# Side-chain swaps in an antibody Fv against a DUF982 protein

The target was a DUF982 domain-containing protein from the Rhizobium/Agrobacterium group.

Target sequence: MTTSELKVAVRPLHVEIDGVGRYRQVFSVDDLAALLLGGGWPQSAKADPAFHRALATSLDAMELYIDPETAREAFVRAAHAAGMHVLPDDMAEMRKAG

Starting Fv, with each chain numbered sequentially: VH: EVQLVESGGGLVQPGGSLRLSCAASGFTFSSYHMSWVRQAPGKGLEWVSVIKNDGRTAYADSVKGRFTISRHNSKNTLYLQMNSLRAEDTAVYYCARLRPFSSVWGQGTTVTVSS VL: DIVMTQSPSFLSASVGDRVTITCRASQGIRFFLAWYQQKPGKAPKLLIYAAKVLQSGVPSRFSGSGSGTEFTLTISSLQPEDFATYYCQQTYDSSSRTFGQGTKLEIK

Backbone model:
């Protein structure tokens, strides 16, 4: 993180982390890391390699080592491994199911 | 096989100068921020300086104006130019690649500032 | 620079003890805190990053907690190989990776 306190933007998403059908909006790679480390992330999901990759890529993106989109993609995979939907990413699939 | 090897340490008088080098291998050197960290005998770790992958630099207050960090990306080499050396600069100097979730350290090079 | 202050500076403990080391930041650093272990004659080894995530290969007896300005490293059952000096480091500012002054953990 730089001394300017500017957050590295990510293509926005909503993740189903506050309960079934209850979403939280994300605008930055900082927000991705905060959610992964927060109490709402299922403890059982933290053993999955997808969790660790999402956290590592989020931290690297904050340091400007990698494209924020890489962190976003890793985050979506971690959310799916934890049983959470992501919008708009999952919207087409969710409409078919329901 | 990421490796960092420091060199250039030695004995120098107060007010003198010394240039440290760190040879990096096993990774794309130009892509990473690089740091110097020192440790005085029997004392703790002290962060000294960083040079970012875009060339921006920063220094600890204790060395500002006296030390200059630089890098030569095509040679995979990090440098620390130390001027106006003082007794309190006596330490083992480590070259380090410090990421939030990973760190790589050299074995260190010893600088002794003594009359 | 963000000043990191560790407590205690020196700790004597027996194998099997639960030990806790505290680190305090001079300003809020959220979860951007790392813990290092250093044994004599060796470079520091990263144990914990992001305040609470164990680095690969680090035994589960190590744990980290805290956020903001106050952080702890806990060793739940001390082993002979854990006698070392421990440092916290803030990772909040990529232009200043300051360390705490260290905590020397000795046997008995």
């Amino acid at each position: 993180m730089t001394t300017s306190e500017l957050k590295v933007a990510v293509r926005p998403l909503h993740v189903e982390i506050d309960g079934v059908g209850r979403y939280r909006q994300v605008f930055s790679v900082d927000d991705l890391a905060a959610l992964l480390l927060g109490g709402g992330w299922p403890q059982s999901a933290k053993a999955d390699p997808a969790f660790h990759r999402a956290l590592a890529t989020s931290l690297d993106a904050m340091e400007l080592y990698i494209d924020p989109e890489t962190a976003r993609e890793a985050f979506v995979r971690a959310a799916h491994a934890a049983g959470m939907h992501v919008l708009p990413d999952d919207m087409a699939e969710m409409r078919k199911a329901g | 096989e990421v490796q960092l090897v420091e060199s250039g340490g030695g004995l120098v008088q107060p007010g003198g100068s010394l240039r440290l080098s760190c040879a990096a291998s096993g990774f794309t050197f130009s892509s990473y921020h690089m740091s110097w960290v020192r440790q005085a005998p029997g004392k703790g770790l002290e962060w000294v300086s960083v040079i970012k992958n875009d060339g921006r630099t920063a220094y600890a207050d204790s060395v500002k104006g006296r030390f200059t960090i630089s890098r030569h990306n095509s040679k995979n080499t990090l440098y620390l130019q130390m001027n106006s050396l003082r007794a309190e600069d006596t330490a083992v100097y480590y070259c380090a690649r410090l990421r939030p979730f990973s760190s790589v350290w050299g074995q260190g090079t010893t600088v002794t500032v003594s009359s | 620079d963000i000043v990191m202050t560790q407590s205690p500076s020196f700790l004597s403990a027996s194998v099997g003890d639960r030990v806790t080391i505290t680190c305090r930041a001079s300003q809020g650093i959220r979860f951007f805190l790392a813990w290092y272990q250093q044994k004599p004659g060796k470079a520091p080894k990263l144990l914990i990053y992001a305040a609470k995530v164990l680095q690969s290969g680090v035994p589960s007896r190590f744990s980290g907690s805290g956020s903001g300005t106050e952080f702890t490293l806990t060793i739940s059952s001390l082993q002979p190989e854990d006698f070392a000096t421990y440092y916290c480091q803030q990772t909040y500012d990529s232009s200043s990776r300051t360390f705490g002054q260290g905590t020397k953990l000795e046997i008995k």

All structures and binding effects described here were computed, not measured.

## Mutant 1: light F32→D

Light F32→D was predicted to underperform the baseline, at this point the starting Fv. The CDR-L1 phenylalanine had rested against target M62, which aspartate only grazed. Either lost packing or a new negative charge facing an acidic site could have been responsible.

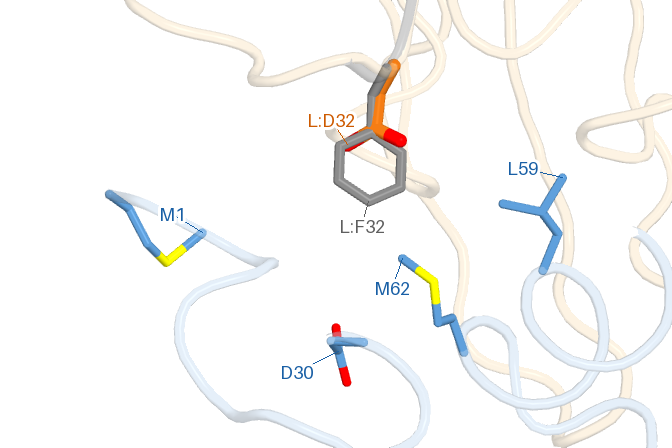
Light F32→D, with the old side chain gray, the new one orange, and target D30, L59 and M62 blue. Dashes in these pictures mark polar contacts in a single prediction; some don't hold up in repeat predictions, and the text doesn't count them.

## Mutant 2: light F31→N and R97→G

The computed verdict on light F31→N with R97→G was strongly destabilizing for binding. Light F31 had covered a hydrophobic helical patch at target A33, A34 and L37, while R97 in CDR-L3 had formed a salt bridge with target E63. The mutant could not be placed reliably, so its contacts were unknown.

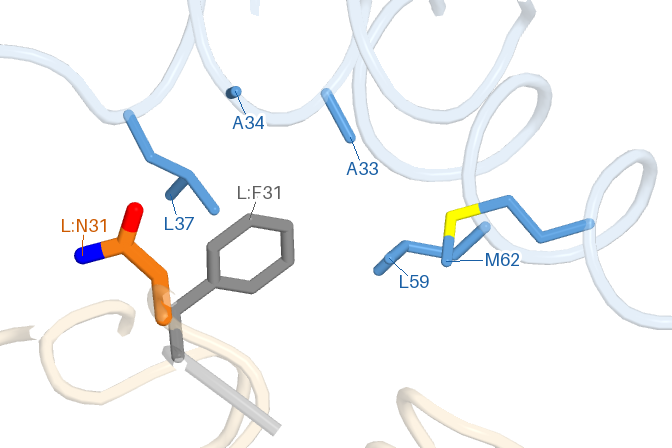
Light F31→N beside target A33, A34 and L37.

## Mutant 3: light S94→P and R97→T

Light S94→P with R97→T gave poorer predicted binding. Light position 94 stayed peripheral, but threonine gave up the salt bridge to target E63, and light F31 slipped off target A33. The missing charge pair seemed the likelier cause, although proline might also have distorted CDR-L3.

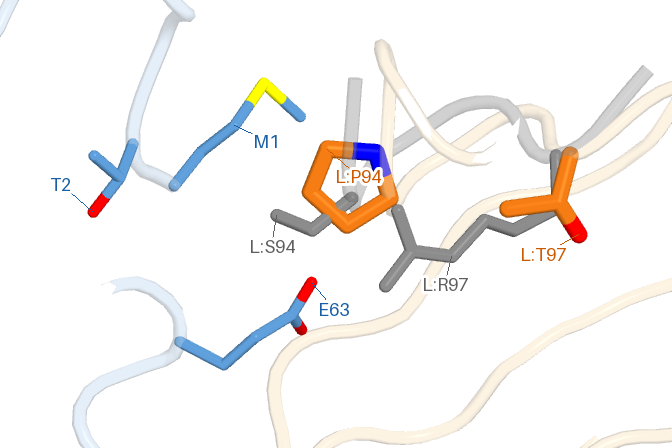
Light S94→P and R97→T with target M1, T2 and E63.

## Mutant 4: light F32→S and K52→Q

With light F32→S and K52→Q, the complex was expected to form more readily, and this became the baseline. In CDR-L2, glutamine kept lysine's packing against target L37 and the hydrogen bond to its backbone, while removing a positive charge near target K46.

Serine let go of target M62, which light F31 picked up. Light R30 moved its salt bridge from target D30 to D31, and light Y49 and V53 left target L55. Relief of repulsion plausibly helped, but neither swap was tested alone.

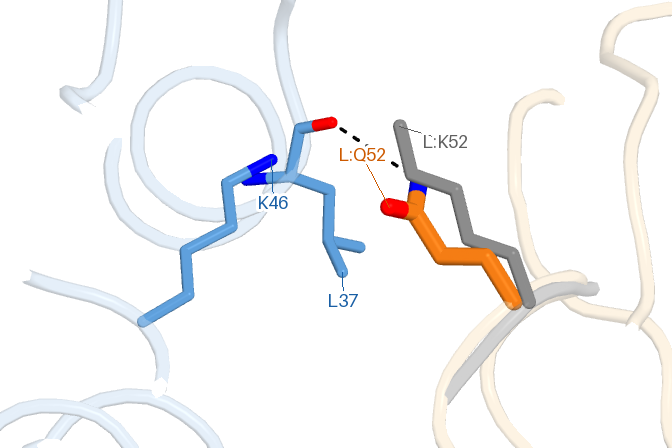
Light K52→Q near target L37 and K46.

## Mutant 5: light Y92→F

Light Y92→F roughly matched the baseline in predicted binding and was not kept. Without its hydroxyl, this CDR-L3 ring settled against target S4, which it had only brushed before. Such a small polar partner probably offered little hydrophobic surface to bury.

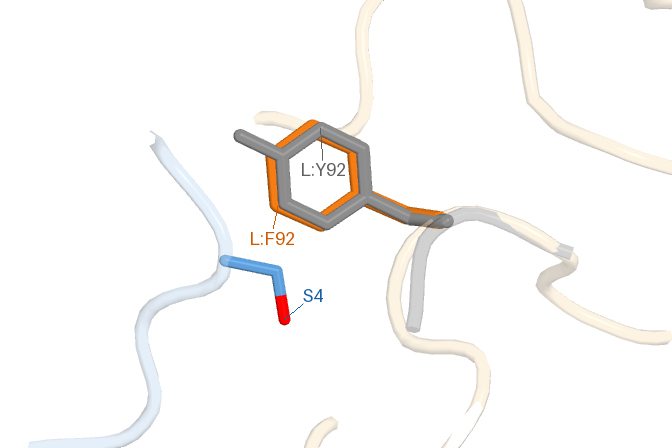
Light Y92→F next to target S4.

## Mutant 6: heavy H33→F

Heavy H33→F was modelled as destabilizing for binding. Both rings in this CDR-H1 position lay against target Y65, and the backbone hydrogen bond to that residue survived. The contacts did not explain the loss.

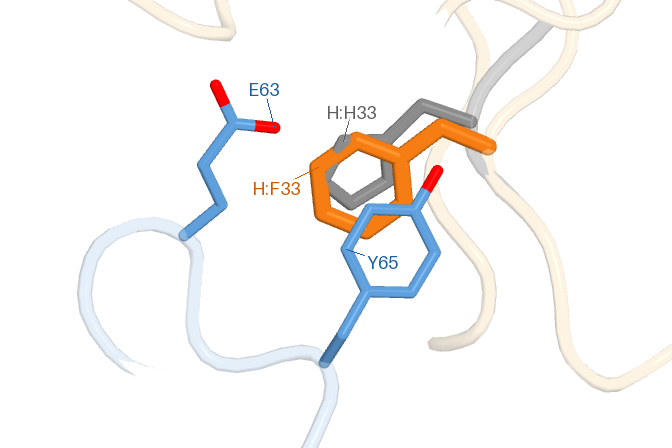
Heavy H33→F with target E63 and Y65.

## Mutant 7: heavy F101→R

Heavy F101→R improved predicted binding and was carried forward. The CDR-H3 phenylalanine had lain across target A56, L59 and D60. Arginine still packed against the first two and formed a salt bridge with D60, although light A50 lost target L37. Its aliphatic stem and charged tip apparently suited a helix presenting hydrophobic residues beside a carboxylate.

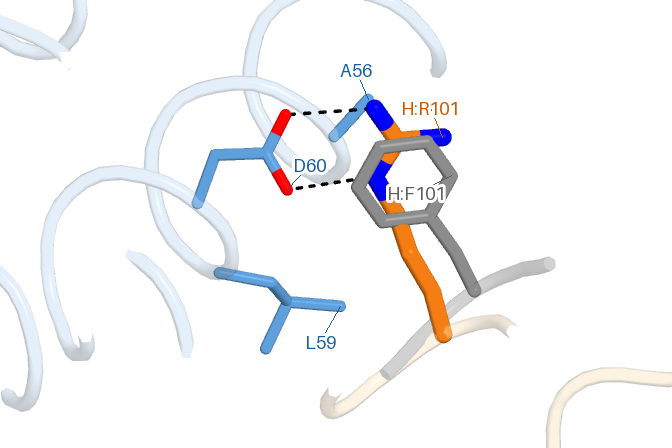
Heavy F101→R alongside target A56, L59 and D60.

## Mutant 8: heavy R101→S

After heavy R101→S, the complex was predicted to form far less readily. Serine reached only target A56, abandoning L59 and D60, and heavy H33 lost its backbone hydrogen bond to target Y65. Renewed light-chain packing against target L37 and L55 did not compensate, suggesting that reach mattered at heavy position 101.

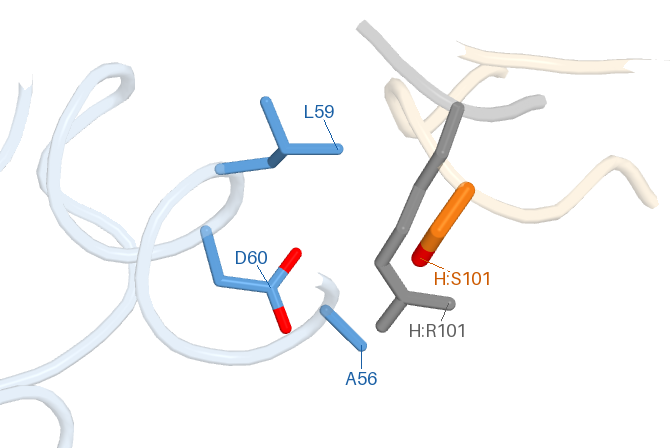
Heavy R101→S with target A56, L59 and D60.

## Mutant 9: light S32→D and S94→H

Light S32→D with S94→H fell far short of the baseline in the predictions. Histidine gained packing against target M62 and E63, aspartate skimmed M62 as serine had, and light R30 switched from target D31 back to D30. Aspartate at light position 32 had now featured in two losses, making its charge suspect, though the histidine could have contributed.

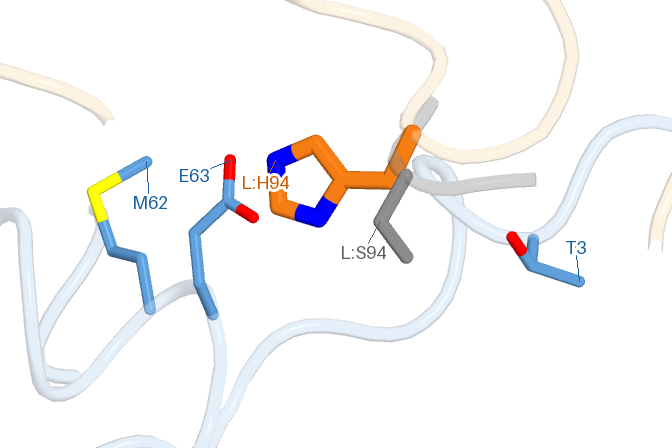
Light S94→H near target T3, M62 and E63.

## Mutant 10: heavy L98→Y and light T91→I

Heavy L98→Y with light T91→I was computed to be about neutral for binding, so the baseline stood. Leucine had scarcely met target Y65, whereas tyrosine made a backbone hydrogen bond to it and leaned on target E63. Heavy P100 also gained target Y65, while light position 91 stayed marginal. The extra contacts brought no evident benefit.

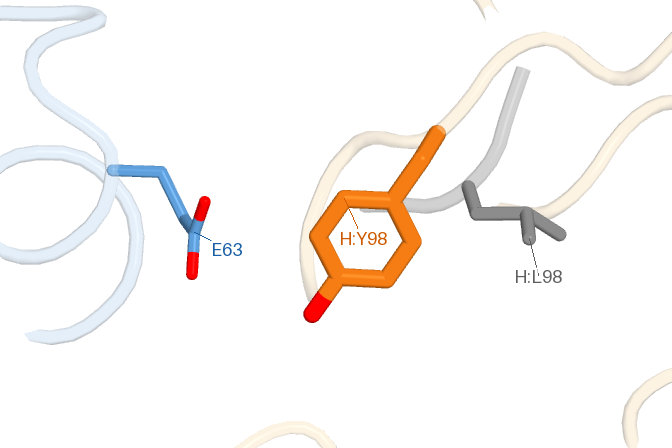
Heavy L98→Y beside target E63.

## Mutant 11: heavy Y32→K and light F31→N

Heavy Y32→K with light F31→N produced much poorer predicted binding. The swaps removed one ring from target Y65 and another from target A33, A34, L37 and M62, and no trustworthy binding orientation emerged. Both mutants carrying light N31 had ended this way, implicating that polar replacement without isolating it.

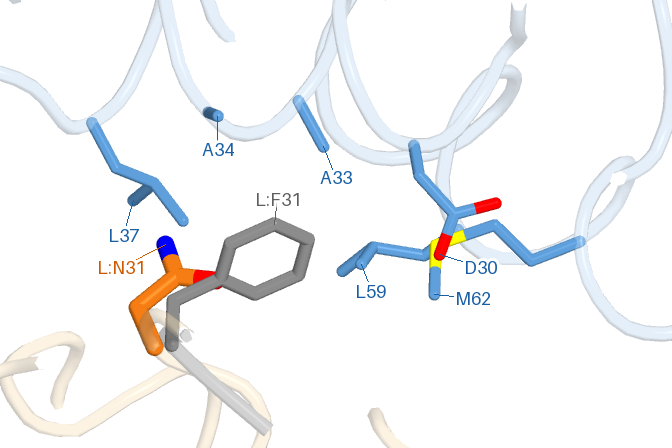
Light F31→N, superimposed on the baseline's pose, with target A33, A34, L37 and M62.

## Mutant 12: light D93→N

Given light D93→N, the complex was expected to form about as readily, and the swap was left out. The CDR-L3 aspartate had no persistent partner, and asparagine merely grazed target T3, consistent with a peripheral position. New contacts from light R30 and F31 to target D30 made no clear difference.

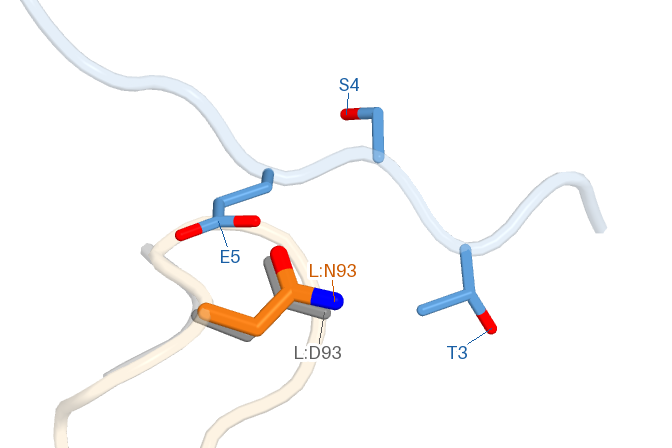
Light D93→N near target T3, S4 and E5.

## Mutant 13: light F31→L and S94→V

Light F31→L with S94→V was predicted to underperform the baseline by a wide margin. Leucine held target L37 but lost A33, A34 and M62, while valine, like serine, hardly reached target E63. Hydrophobicity alone seemed insufficient at light position 31, where the broad ring had spanned a larger patch.

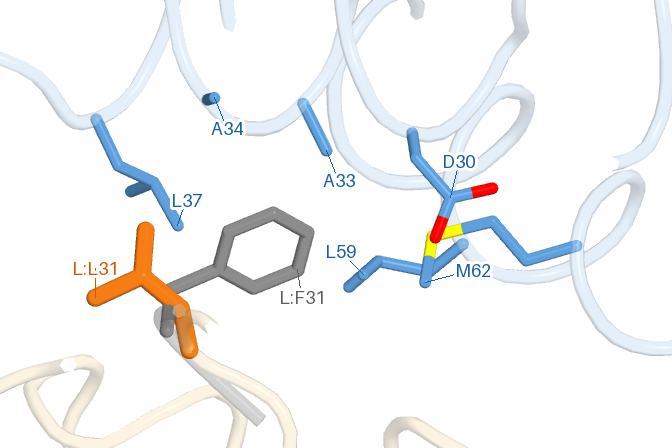
Light F31→L with target A33, A34, L37 and M62.

## Mutant 14: heavy R99→M and P100→L

Heavy R99→M with P100→L was modelled as stabilizing for binding and became the baseline. Methionine kept the packing against target Y65 but surrendered a salt bridge to target D60, perhaps affordably because heavy R101 already supplied one. Leucine retained target L59 and E63, reached M62 and added a backbone hydrogen bond to E63. Replacing proline freed a backbone NH, a plausible advantage, but the credit belonged to the pair.

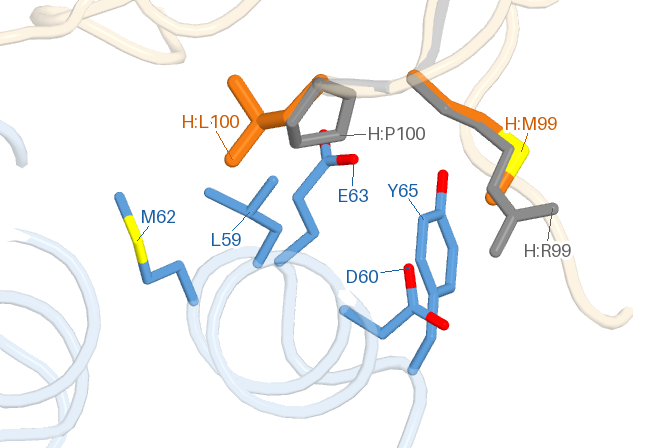
Heavy R99→M and P100→L with target L59, D60, M62, E63 and Y65.

## Mutant 15: heavy Y32→V and light S95→L

Heavy Y32→V with light S95→L left predicted binding essentially unaffected and was not adopted. Valine still packed against target Y65, so a ring seemed dispensable there. Leucine traded serine's hydrogen bond to target T3 for packing against target E5, and light Y92 lost target K7. Opposing effects might have cancelled.

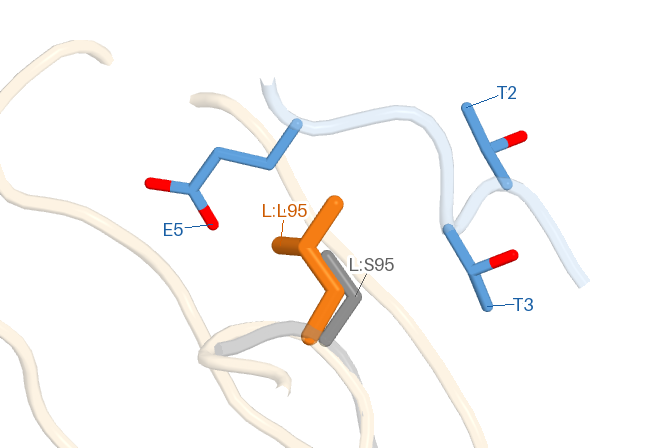
Light S95→L beside target T2, T3 and E5.

## Mutant 16: heavy L100→F

With heavy L100→F, the modelled complex formed about as readily, and leucine stayed. The ring reproduced the packing against target L59, M62 and E63 and the backbone hydrogen bond, so its extra bulk found no new partner. Elsewhere, target K7 lost light Y92 and lay near the like charge of light R30.

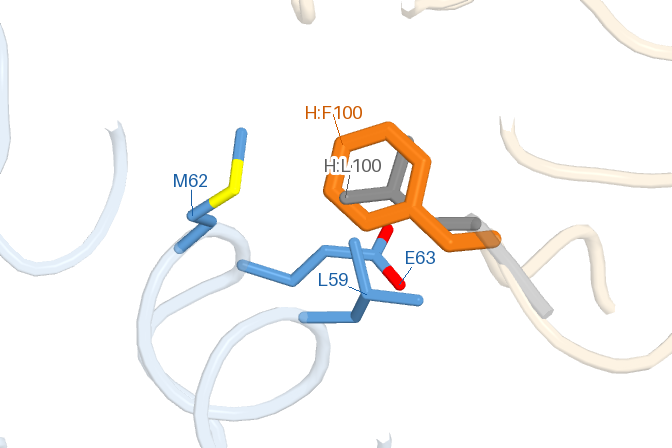
Heavy L100→F with target L59, M62 and E63.

## Mutant 17: heavy L100→P and R101→S

Heavy L100→P with R101→S trailed far behind the baseline in computed binding. Proline lost target M62 and the backbone hydrogen bond to E63, while serine again lost target L59 and D60. The hydrogen bond from heavy H33 to target E63 also disappeared, as did the salt bridge from light R30 to target D31. Serine alone had been very costly and probably explained much of this.

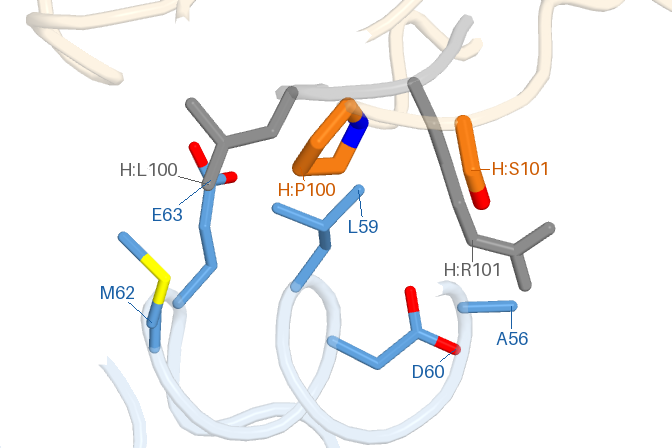
Heavy L100→P and R101→S with target A56, L59, D60, M62 and E63.

## Mutant 18: light F31→M and S94→D

Light F31→M with S94→D was predicted to destabilize binding. Methionine, like leucine earlier, kept only target L37 from the ring's patch. Aspartate lost serine's faint touch on target T3, and light Y92 left target K7. The missing ring was again the likely cause, though the added charge could have mattered.

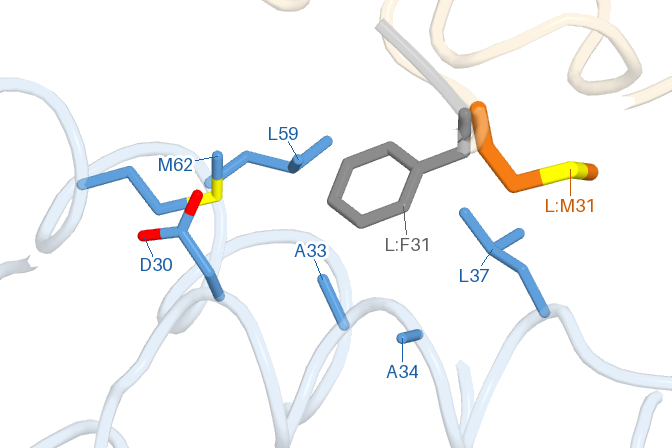
Light F31→M near target A33, A34, L37 and M62.

## The best design and what the target wanted

Mutant 14 was the best design, predicted to be far better than the start and with a confidently modelled interface. It carried light F32→S and K52→Q with heavy R99→M, P100→L and F101→R.

Final sequence: VH: EVQLVESGGGLVQPGGSLRLSCAASGFTFSSYHMSWVRQAPGKGLEWVSVIKNDGRTAYADSVKGRFTISRHNSKNTLYLQMNSLRAEDTAVYYCARLMLRSSVWGQGTTVTVSS VL: DIVMTQSPSFLSASVGDRVTITCRASQGIRFSLAWYQQKPGKAPKLLIYAAQVLQSGVPSRFSGSGSGTEFTLTISSLQPEDFATYYCQQTYDSSSRTFGQGTKLEIK

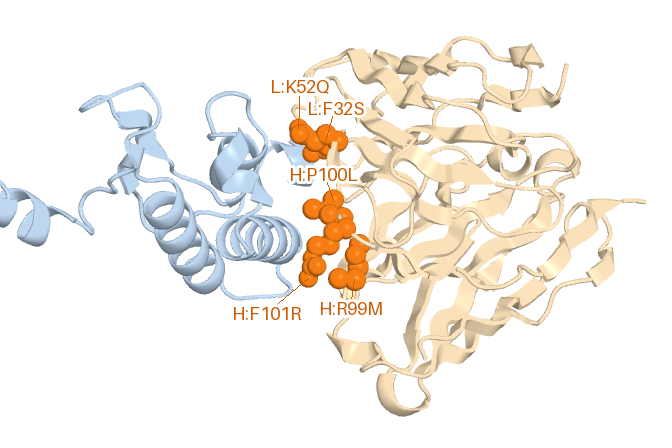
The final complex, with the target pale blue, the binder pale orange and side chains differing from the start as orange spheres.

The predictions favored a CDR-H3 fitted to the target helix from A56 to E63. That meant arginine at heavy 101 for packing and a salt bridge to target D60, and leucine or phenylalanine at heavy 100 to cover target L59 and M62. Against target Y65, histidine was preferred to phenylalanine at heavy 33, while methionine served at heavy 99 and tyrosine or valine at heavy 32.

On the light chain, where the evidence came mostly from paired swaps, they favored phenylalanine at 31 over the patch around target L37, arginine at 97 opposite target E63, and neutral glutamine at 52 near target K46. They argued against aspartate at light 32, losing the ring at light 31 and shortening heavy 101 to serine. Adjusting contacts with the target's N-terminal residues offered little predicted gain.